Notes on designing a binder for the Parcubacteria ribonuclease P protein

The target was the ribonuclease P protein component from the Parcubacteria group, possibly a single domain of it.

Target sequence: MLKKTLRLSRADLDAFFRKRSKFAAGKLVSARFAENNLKYSRFAFVASFEDKQKKKGRAVLRNLLRRRISEIIRIMSENVKAGLDIVFFIKLKNQKAPAHEDLKEDILYVLSKSHLSRSIL

Starting binder sequence: QDPISEDDLEFLGEVMNALADAESISELRRKAEKVFKEIRDNPDLSPEIKRLFAAMVRDFIGYMLERLENQ

Folding the sequences together gives this model.
């Protein structure tokens, strides 16, 4: 699980969406990001579903995505620049979560393309 | 200020994903017109949230235009 201090709360999201921000997009994931005034970065995600009429299993898919994204971010967090709030927007096709490796690769691509990754330590 | 609900965020994700799927400037333009109407006409969004989402979508369209022009 991602530490609570690294997660954007609802109040943090309200403030985040009222800031000027930048974007990056990959195949599965888009990111919106903005500077914060902290010594660490914080994360959230928003899932969207391709078929609006099929609502069965959405909570399960959101929880699965939350676990997978939290694991990916935990592994990568030391390589993400400090002081950013980052929201990932994730497309779900066919009411199915993307493969873990595909999701991980796309998140890495988006972070790299946006220069949100640190240099190698 | 009006808080952004979970349903508001799901709607935002839907419109962002629709725009991200555009493969040409012509397709992006068509999708943009539809998205702004959907925001304007959504009865579940407060006027403040409509303004916030429209501004965010406008900025994302600018990003997408640059991407599509450079491909």
């Amino acid at each position: 699980m991602l530490k609570k201090t690294l997660r954007l709360s609802r109040a943090d999201l309200d403030a985040f969406f009222r800031k000027r921000s930048k974007f990056a997009a990959g195949k599965l994931v888009s990111a919106r990001f903005a500077e914060n005034n902290l010594k660490y970065s914080r994360f959230a995600f928003v899932a969207s579903f391709e078929d609006k009429q099929k609502k069965k299993g959405r909570a399960v898919l959101r929880n699965l995505l939350r676990r997978r994204i939290s694991e990916i971010i935990r592994i990568m967090s030391e390589n993400v620049k400090a002081g950013l709030d980052i929201v990932f927007f994730i497309k779900l096709k066919n009411q199915k979560a993307p493969a873990h490796e595909d999701l991980k690769e796309d998140i890495l691509y988006v972070l790299s393309k946006s220069h949100l990754s640190r240099s190698i330590l | 200020q009006d808080p952004i609900s979970e349903d508001d965020l799901e709607f935002l994700g839907e419109v962002m994903n629709a725009l991200a799927d555009a493969e040409s400037i012509s397709e992006l333009r068509r999708k943009a017109e539809k998205v702004f109407k959907e925001i304007r006409d959504n009865p579940d969004l407060s006027p403040e949230i409509k303004r916030l989402f429209a501004a965010m979508v406008r900025d994302f369209i600018g990003y997408m235009l640059e991407r599509l022009e450079n491909q």

Every structure, contact and effect on binding in these notes was computed, not measured in an experiment.

The first variant, built on the starting design, carried two substitutions in the binder: I to V at position 4 and F to L at position 60. I4, in the loop before helix 1, lay against the target's F17, while its backbone hydrogen-bonded to the target's R10 and D14. F60, on helix 3, packed on the target's F23. The variant was predicted to bind worse than the running best, which therefore remained the starting design. V4 and L60 kept all of those contacts, so the contacts do not explain the loss. Both new side chains are smaller, and a little less nonpolar surface may be the reason.

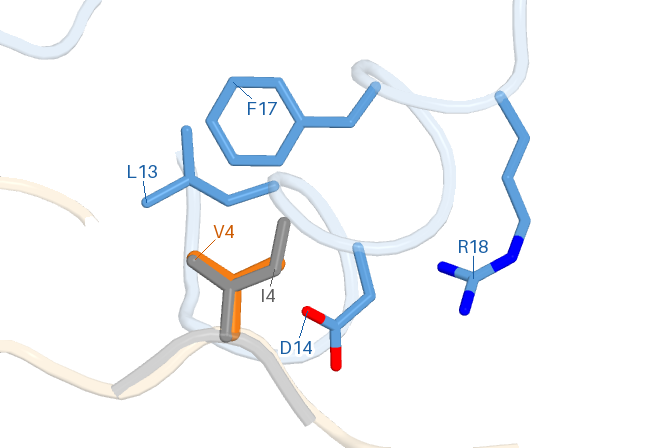
I to V at position 4 of the binder, with the old side chain in gray, the new one in orange and the target's L13, D14, F17 and R18 in blue. Here and below, any dashes link polar atoms that lie close in one sampled model; a bond that most other predictions lack is treated as absent in the text.

The next variant changed E to A at position 10, I to T at position 49 and M to N at position 56. E10, on helix 1, formed a salt bridge with the target's R62. I49, on helix 3, only grazed R18, and M56, also on helix 3, packed on F17 and R32. By the score this variant was level with the running best, and the starting design was kept. A10 lost the salt bridge and T49 touched nothing steadily, but N56 still lay on F17 and its side chain now hydrogen-bonded to F17's backbone and to R32. Those new polar contacts may have offset what was lost.

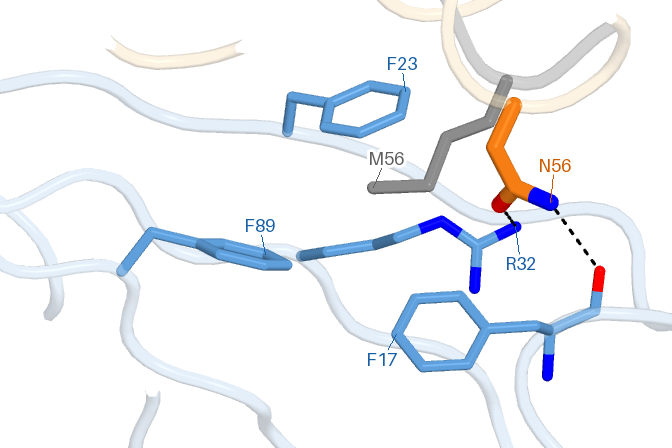
M to N at position 56 of the binder, shown with the target's F17, F23, R32 and F89.

Q to Y at position 1, F to M at position 60 and R to D at position 67 came next. Q1, at the start of the binder, packed on the target's R18, and F60 on F23. R67, near the end of helix 3, packed on A25 and used its side chain to hydrogen-bond to A25's backbone. The model rated this variant less likely to bind than the running best, so it was dropped. Y1 gained a hydrogen bond to D14 and M60 still met F23, but D67 turned to a salt bridge with the target's K113. Losing R67's hold on A25 is a plausible cause, though three substitutions were made together.

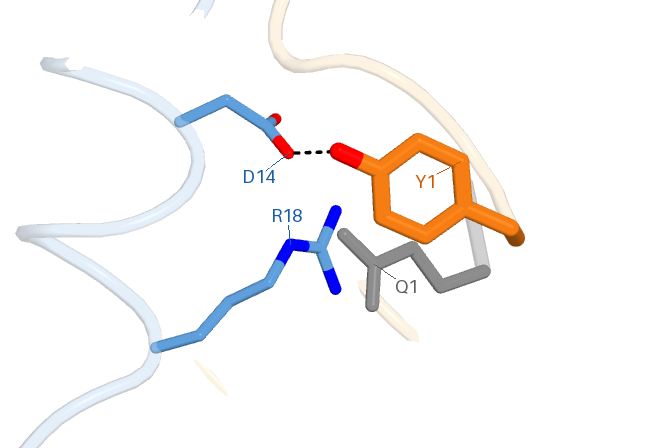
Q to Y at position 1 of the binder, shown with the target's D14 and R18.

Two helix 1 substitutions followed: E to F at position 14 and A to Q at position 20. E14 packed on the target's K52 and formed a salt bridge with it, while A20 made only slight contact with S30. This variant was superior by the score, and by a large margin, and it became the new running best. F14 spread across F49, E50, D51, K52 and R58. Q20 packed on S30 and K91 and hydrogen-bonded to S30 and S48. The broader contact from both side chains probably outweighed the lost salt bridge, but the two effects cannot be separated.

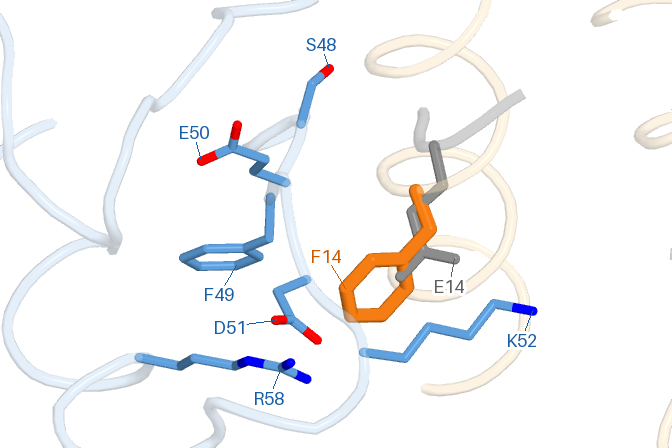
E to F at position 14 of the binder, shown with the target's S48, F49, E50, D51, K52 and R58.

On this new design, a variant combined Q to H at position 1, E to D at position 6 and D to R at position 21. Q1 now had no steady contact with the target. E6, at the start of helix 1, formed salt bridges with R10 and R62, and D21, at its far end, formed one with K91. A predicted loss followed, and the running best stood. H1 hydrogen-bonded to D14 and R18, D6 kept only the salt bridge with R10, and R21 packed on K91 without any attraction of opposite charges. Gains and losses were mixed, and the contacts do not show which substitution mattered.

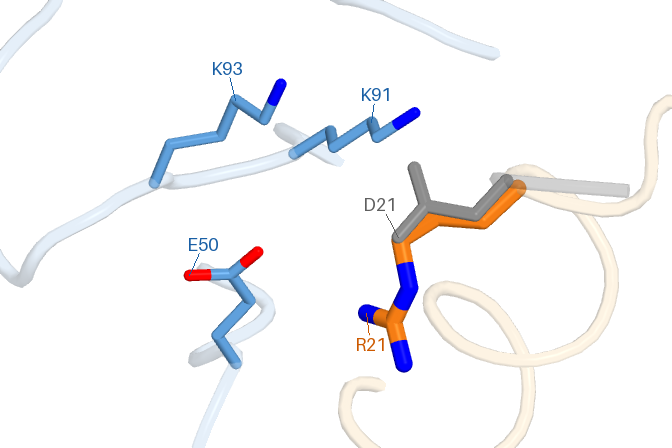
D to R at position 21 of the binder, shown with the target's E50, K91 and K93.

The next variant changed Q to E at position 20 and F to M at position 60. Q20 packed on the target's S30 and K91 and hydrogen-bonded to S30 and S48, while F60 packed on F23 and S30. Against the running best it was far inferior by the score, and it was not carried forward. E20 formed a salt bridge with K91 but lost its bond to S48, and M60 kept F23 but not S30. Replacing an aromatic ring with a flexible chain beside F23 may have contributed, though the pairing leaves this open.

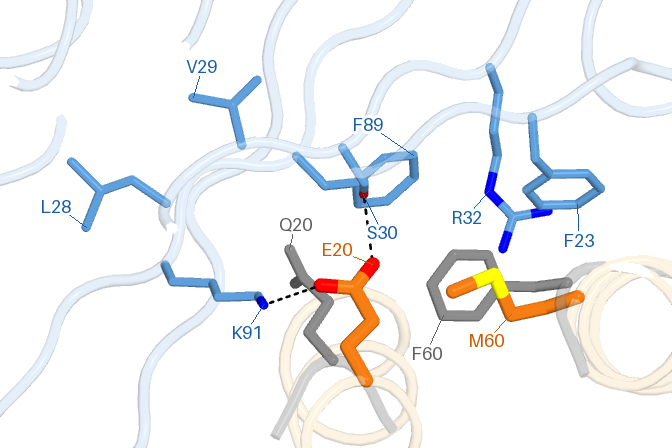
Q to E at position 20 and F to M at position 60 of the binder, shown with the target's F23, L28, V29, S30, R32, F89 and K91.

E to I at position 10 was then paired with D to E at position 21. E10 formed salt bridges with the target's R58 and R62, and D21 with K91. The variant was much less likely to bind, by the model, and the running best was unchanged. E21 kept its contacts with K91, whereas I10 packed on F49 and gave up both salt bridges. The likely reason is the loss of negative charge beside two arginines, although A at position 10 had carried no such cost in an earlier design, alongside other substitutions.

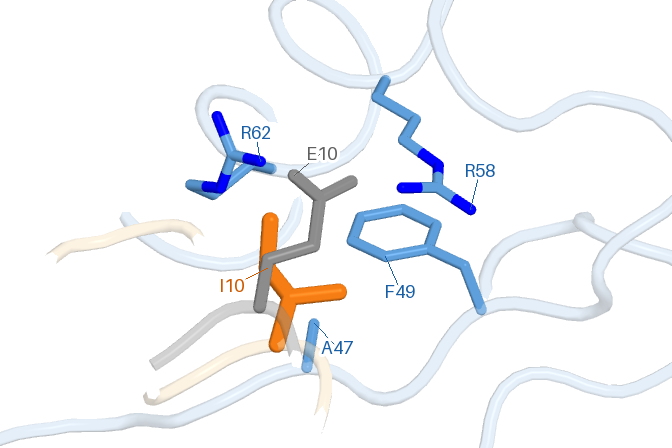
E to I at position 10 of the binder, shown with the target's A47, F49, R58 and R62.

M to K at position 16 and D to E at position 59 made up the next variant. M16, on helix 1, packed on the target's F89, and D59, on helix 3, sat against S21 and F23. It was predicted to bind far worse than the running best, and was set aside. The model could not place this variant reliably on the target, so there are no new contacts to describe. A positive charge where a nonpolar side chain had met F89 is one possible cause.

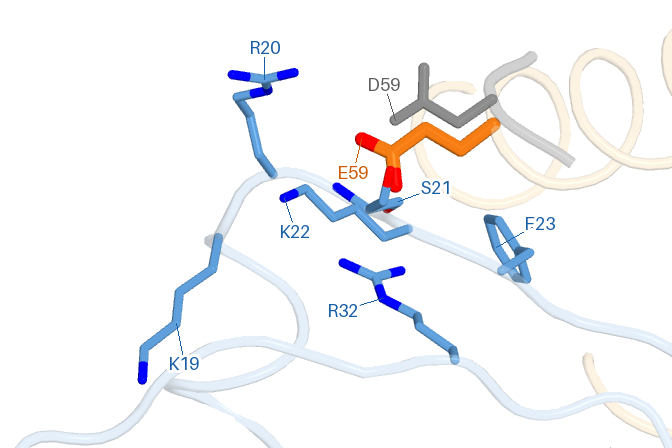
D to E at position 59 of the binder, laid onto the earlier design's pose, with the target's K19, R20, S21, K22, F23 and R32.

Three helix 1 positions changed next: E to L at 6, F to W at 14 and N to E at 17. E6 formed salt bridges with the target's R10 and R62. F14 covered F49, E50, D51, K52 and R58. N17 packed on S48, F49 and E50, and its side chain hydrogen-bonded to the backbones of S48 and L92. The result was a large predicted loss, and the running best held its place. L6 only brushed R10, W14 shifted toward S48 and K91, and E17 exchanged its earlier contacts for a salt bridge with K91. Removing the negative charge facing R10 probably hurt, but none of the three can be singled out.

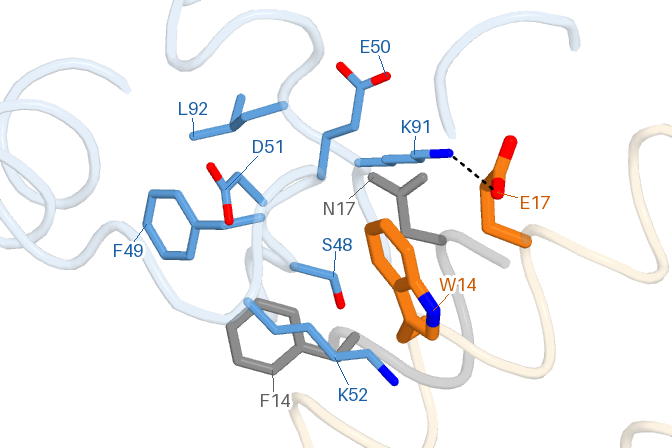
F to W at position 14 and N to E at position 17 of the binder, shown with the target's S48, F49, E50, D51, K52, K91 and L92.

The following variant held E to D at position 6, M to L at position 16 and M to I at position 56. E6 formed salt bridges with the target's R10 and R62, M16 packed on F89, and M56 packed on F17, F23, R32 and F89. This one was predicted to bind better than the running best and replaced it. D6 kept the salt bridge with R10, L16 reached F23 as well as F89, and I56 held F17, F23 and R32. Both methionines gave way to side chains that were still nonpolar, which probably suited the phenylalanines around them, though the share owed to each substitution is unknown.

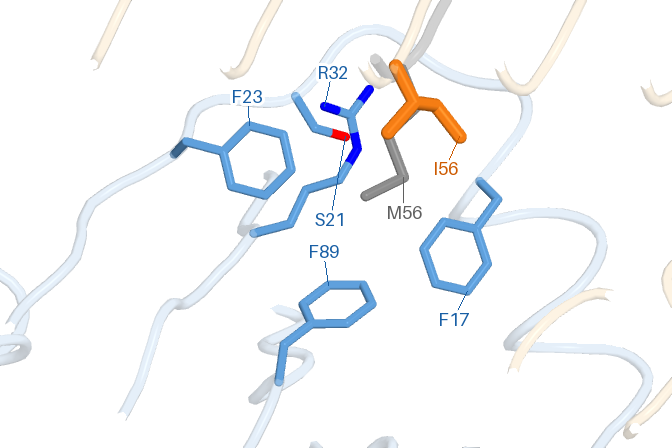
M to I at position 56 of the binder, shown with the target's F17, S21, F23, R32 and F89.

From that design came a variant with F to D at position 14, I to W at position 49 and R to W at position 67. F14 packed on the target's E50, D51 and K52. I49 only skimmed R18, and R67's side chain hydrogen-bonded to A25's backbone. By the score the variant was inferior, so the running best was retained. D14 formed a salt bridge with K52, W49 packed on F17 and R18, and W67 lost the bond to A25. The new contacts at positions 14 and 49 did not make up for the rest, perhaps because D14 offered far less surface than the aromatic ring.

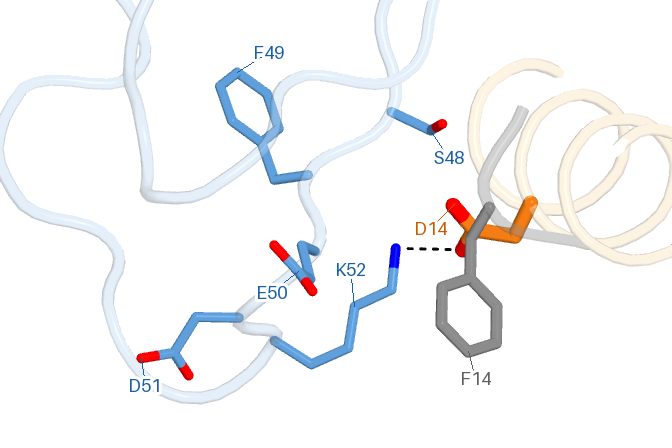
F to D at position 14 of the binder, shown with the target's S48, F49, E50, D51 and K52.

F to Y at position 14 and F to E at position 60 were tried together. F14 packed on the target's E50, D51 and K52, and F60 on F23, A25 and S30. The model made this variant far less likely to bind, and it was discarded. Y14 touched the same three residues as before. E60 kept F23 and gained a salt bridge with R32, but lost A25 and S30. The contacts point toward position 60, where a charge replaced a nonpolar ring against F23, without ruling out a cost from Y14.

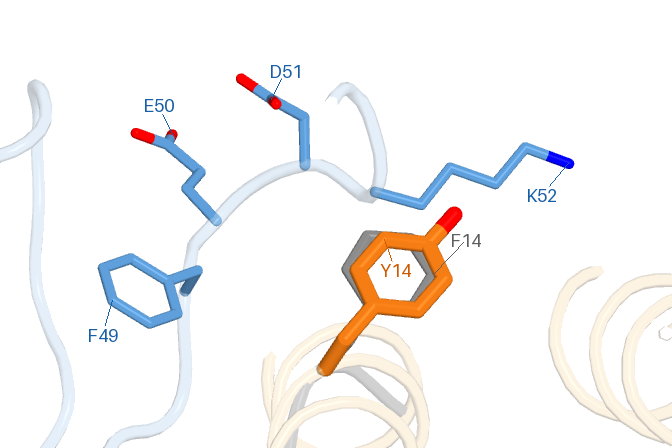
F to Y at position 14 of the binder, shown with the target's F49, E50, D51 and K52.

Next came I to D at position 4, F to Y at position 14 and I to Y at position 56. I4 packed on the target's D14 and F17, with its backbone hydrogen-bonded to D14. F14 lay on E50, D51 and K52, and I56 on F17, F23 and R32. The predicted loss was again large, and the running best stayed. D4 made no steady contact at all, Y14 lost D51, and Y56 kept its neighbors and added F89. The likeliest culprit is D4, a charged side chain in place of a nonpolar one beside F17.

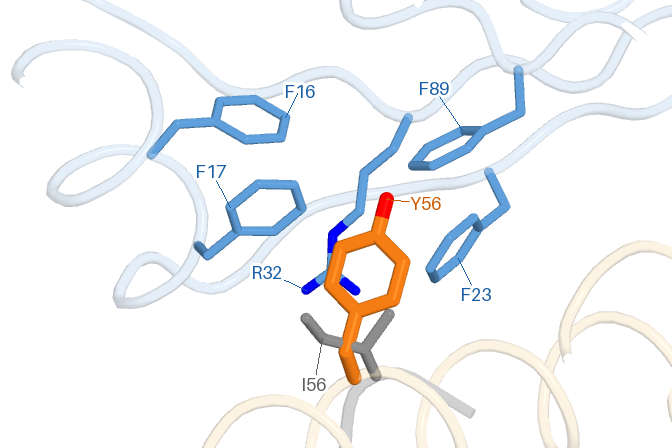
I to Y at position 56 of the binder, shown with the target's F16, F17, F23, R32 and F89.

A further variant combined Q to H at position 1, A to D at position 18 and D to R at position 21. Q1 packed on the target's R18, A18 touched nothing steadily, and D21 formed a salt bridge with K91. No real change was predicted, and the running best was kept. H1 added a hydrogen bond to R18, D18 still touched nothing, and R21 placed a second positive charge near K91. The gain at one end of helix 1 may have balanced the loss at the other.

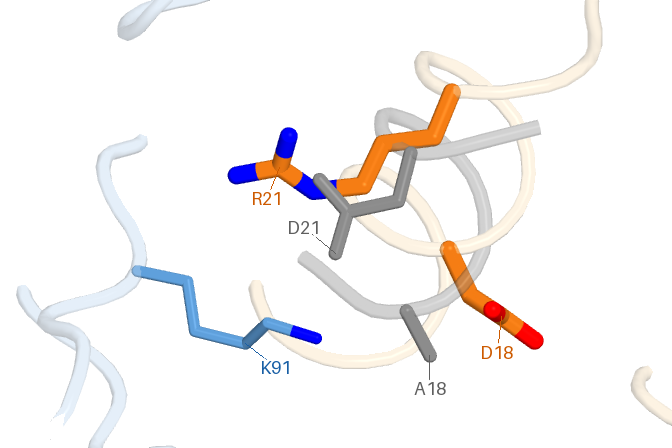
A to D at position 18 and D to R at position 21 of the binder, shown with the target's K91.

F to W at position 60 was then joined with R to G at position 67. F60 packed on the target's F23, A25 and S30, and R67's side chain hydrogen-bonded to A25's backbone. The variant was far inferior by the score, and the running best remained. W60 met the same three residues, but G67 made no steady contact. Glycine has no side chain with which to replace that hydrogen bond, which probably accounts for part of the loss; the larger ring at position 60 may account for some too.

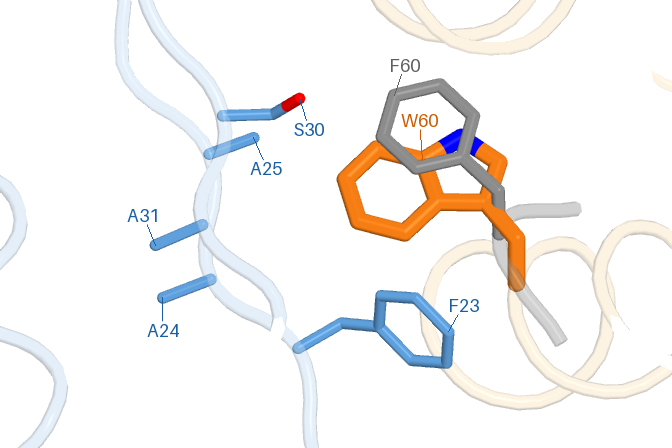
F to W at position 60 of the binder, shown with the target's F23, A24, A25, S30 and A31.

Q to H at position 1 and D to R at position 21 returned, this time with S to T at position 5. Q1 packed on the target's R18, S5 had no steady contact, and D21 formed a salt bridge with K91. Here there was a predicted gain, and the variant became the running best. H1 again hydrogen-bonded to R18, T5 came only lightly against R10, and R21 made slight contact with K27. E10 lost its salt bridge with R62 but gained a backbone hydrogen bond to S48. The contacts do not fully explain the result, since the same H1 bond had appeared in the variant with D18 and no gain came with it.

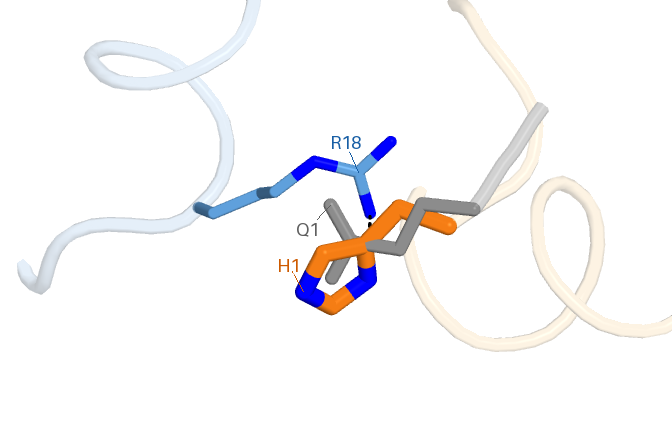
Q to H at position 1 of the binder, shown with the target's R18.

The next variant changed I to M at position 4, D to Y at position 59 and F to I at position 60. I4 packed on the target's F17, with its backbone hydrogen-bonded to R10 and D14. D59 packed on F23, and F60 on F23, A25 and S30. It was predicted to bind far worse, so the running best was unchanged. The model gave no dependable placement on the target, and without one the contacts cannot say which substitution was at fault.

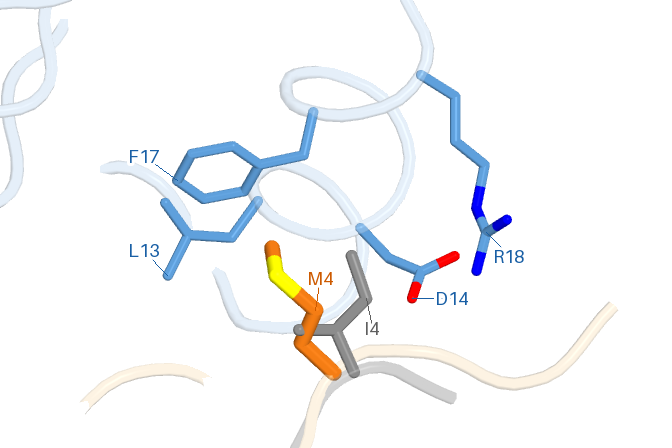
I to M at position 4 of the binder, laid onto the earlier design's pose, with the target's L13, D14, F17 and R18.

I to M at position 4 came up again, with E to K at position 10 and F to L at position 60. I4 had the same contacts as before. E10 packed on the target's S48, bonded to it through its own backbone, hydrogen-bonded to F49's backbone through its side chain, and formed a salt bridge with R58. F60 packed on F23, A25 and S30. The model judged the variant much less likely to bind, and the running best stood. M4 kept every contact of I4, and L60 kept only F23. K10 lost all of E10's contacts and sat close to R62, so repulsion between like charges is a reasonable inference.

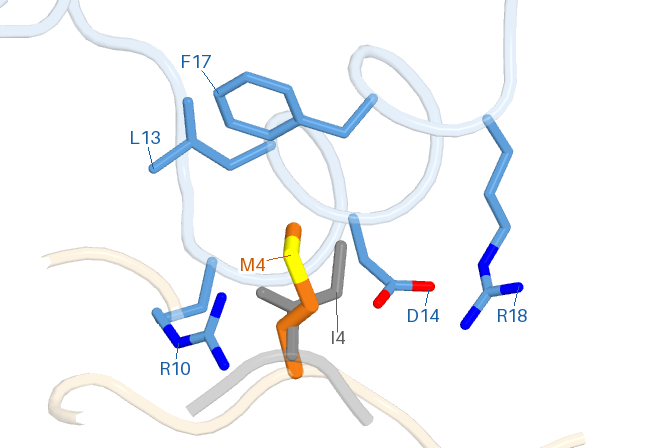
I to M at position 4 of the binder, shown with the target's R10, L13, D14, F17 and R18.

The best design overall was therefore the one with H1, T5 and R21, which also carried D6, F14, L16, Q20 and I56 from earlier variants. It was predicted to bind far better than the starting design.

Final binder sequence: HDPITDDDLEFLGFVLNALQRAESISELRRKAEKVFKEIRDNPDLSPEIKRLFAAIVRDFIGYMLERLENQ

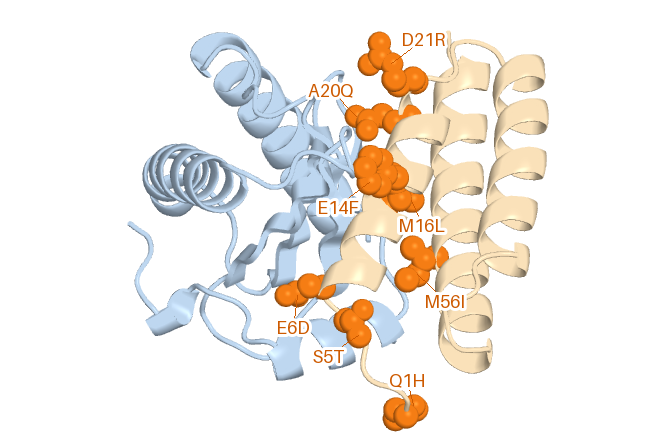
The whole final complex, with the target in pale blue, the binder in pale orange and the side chains that differ from the start as orange spheres.

What do the predictions favor against this target? First, nonpolar side chains facing F17, F23 and F89. Positions 4, 9, 12, 16, 52, 56 and 60 of the binder supply most of this surface, with L52 lying on R18. Position 60 favors F: L, M, I, E and W all came with losses, always beside other substitutions. Position 4 favors I, since V, M and D did no better. Positions 16 and 56 accepted L and I in an improved variant, while K at 16 and Y at 56 came with large losses.

Second, position 14 favors F, lying across the strand and loop around S48 to K52. D, Y and W there all came with losses, though never alone.

Third, acids suit the target's arginines: D6 faces R10, E10 faces R58 and E48 faces R18. At position 10, K and I came with large losses, while A was neutral in the starting design. R67 is worth keeping for its bond to A25's backbone, since D, W and G all came with losses, and so is D59, whose replacements E and Y left no reliable pose.

Some positions remain uncertain. R at position 21 appeared in a worse, an unchanged and a better variant, so the salt bridge with K91 seems dispensable. H at position 1 had the same mixed record. The predictions advise against placing charge among the phenylalanines, positive charge near R58 and R62, or trading away F60 or R67.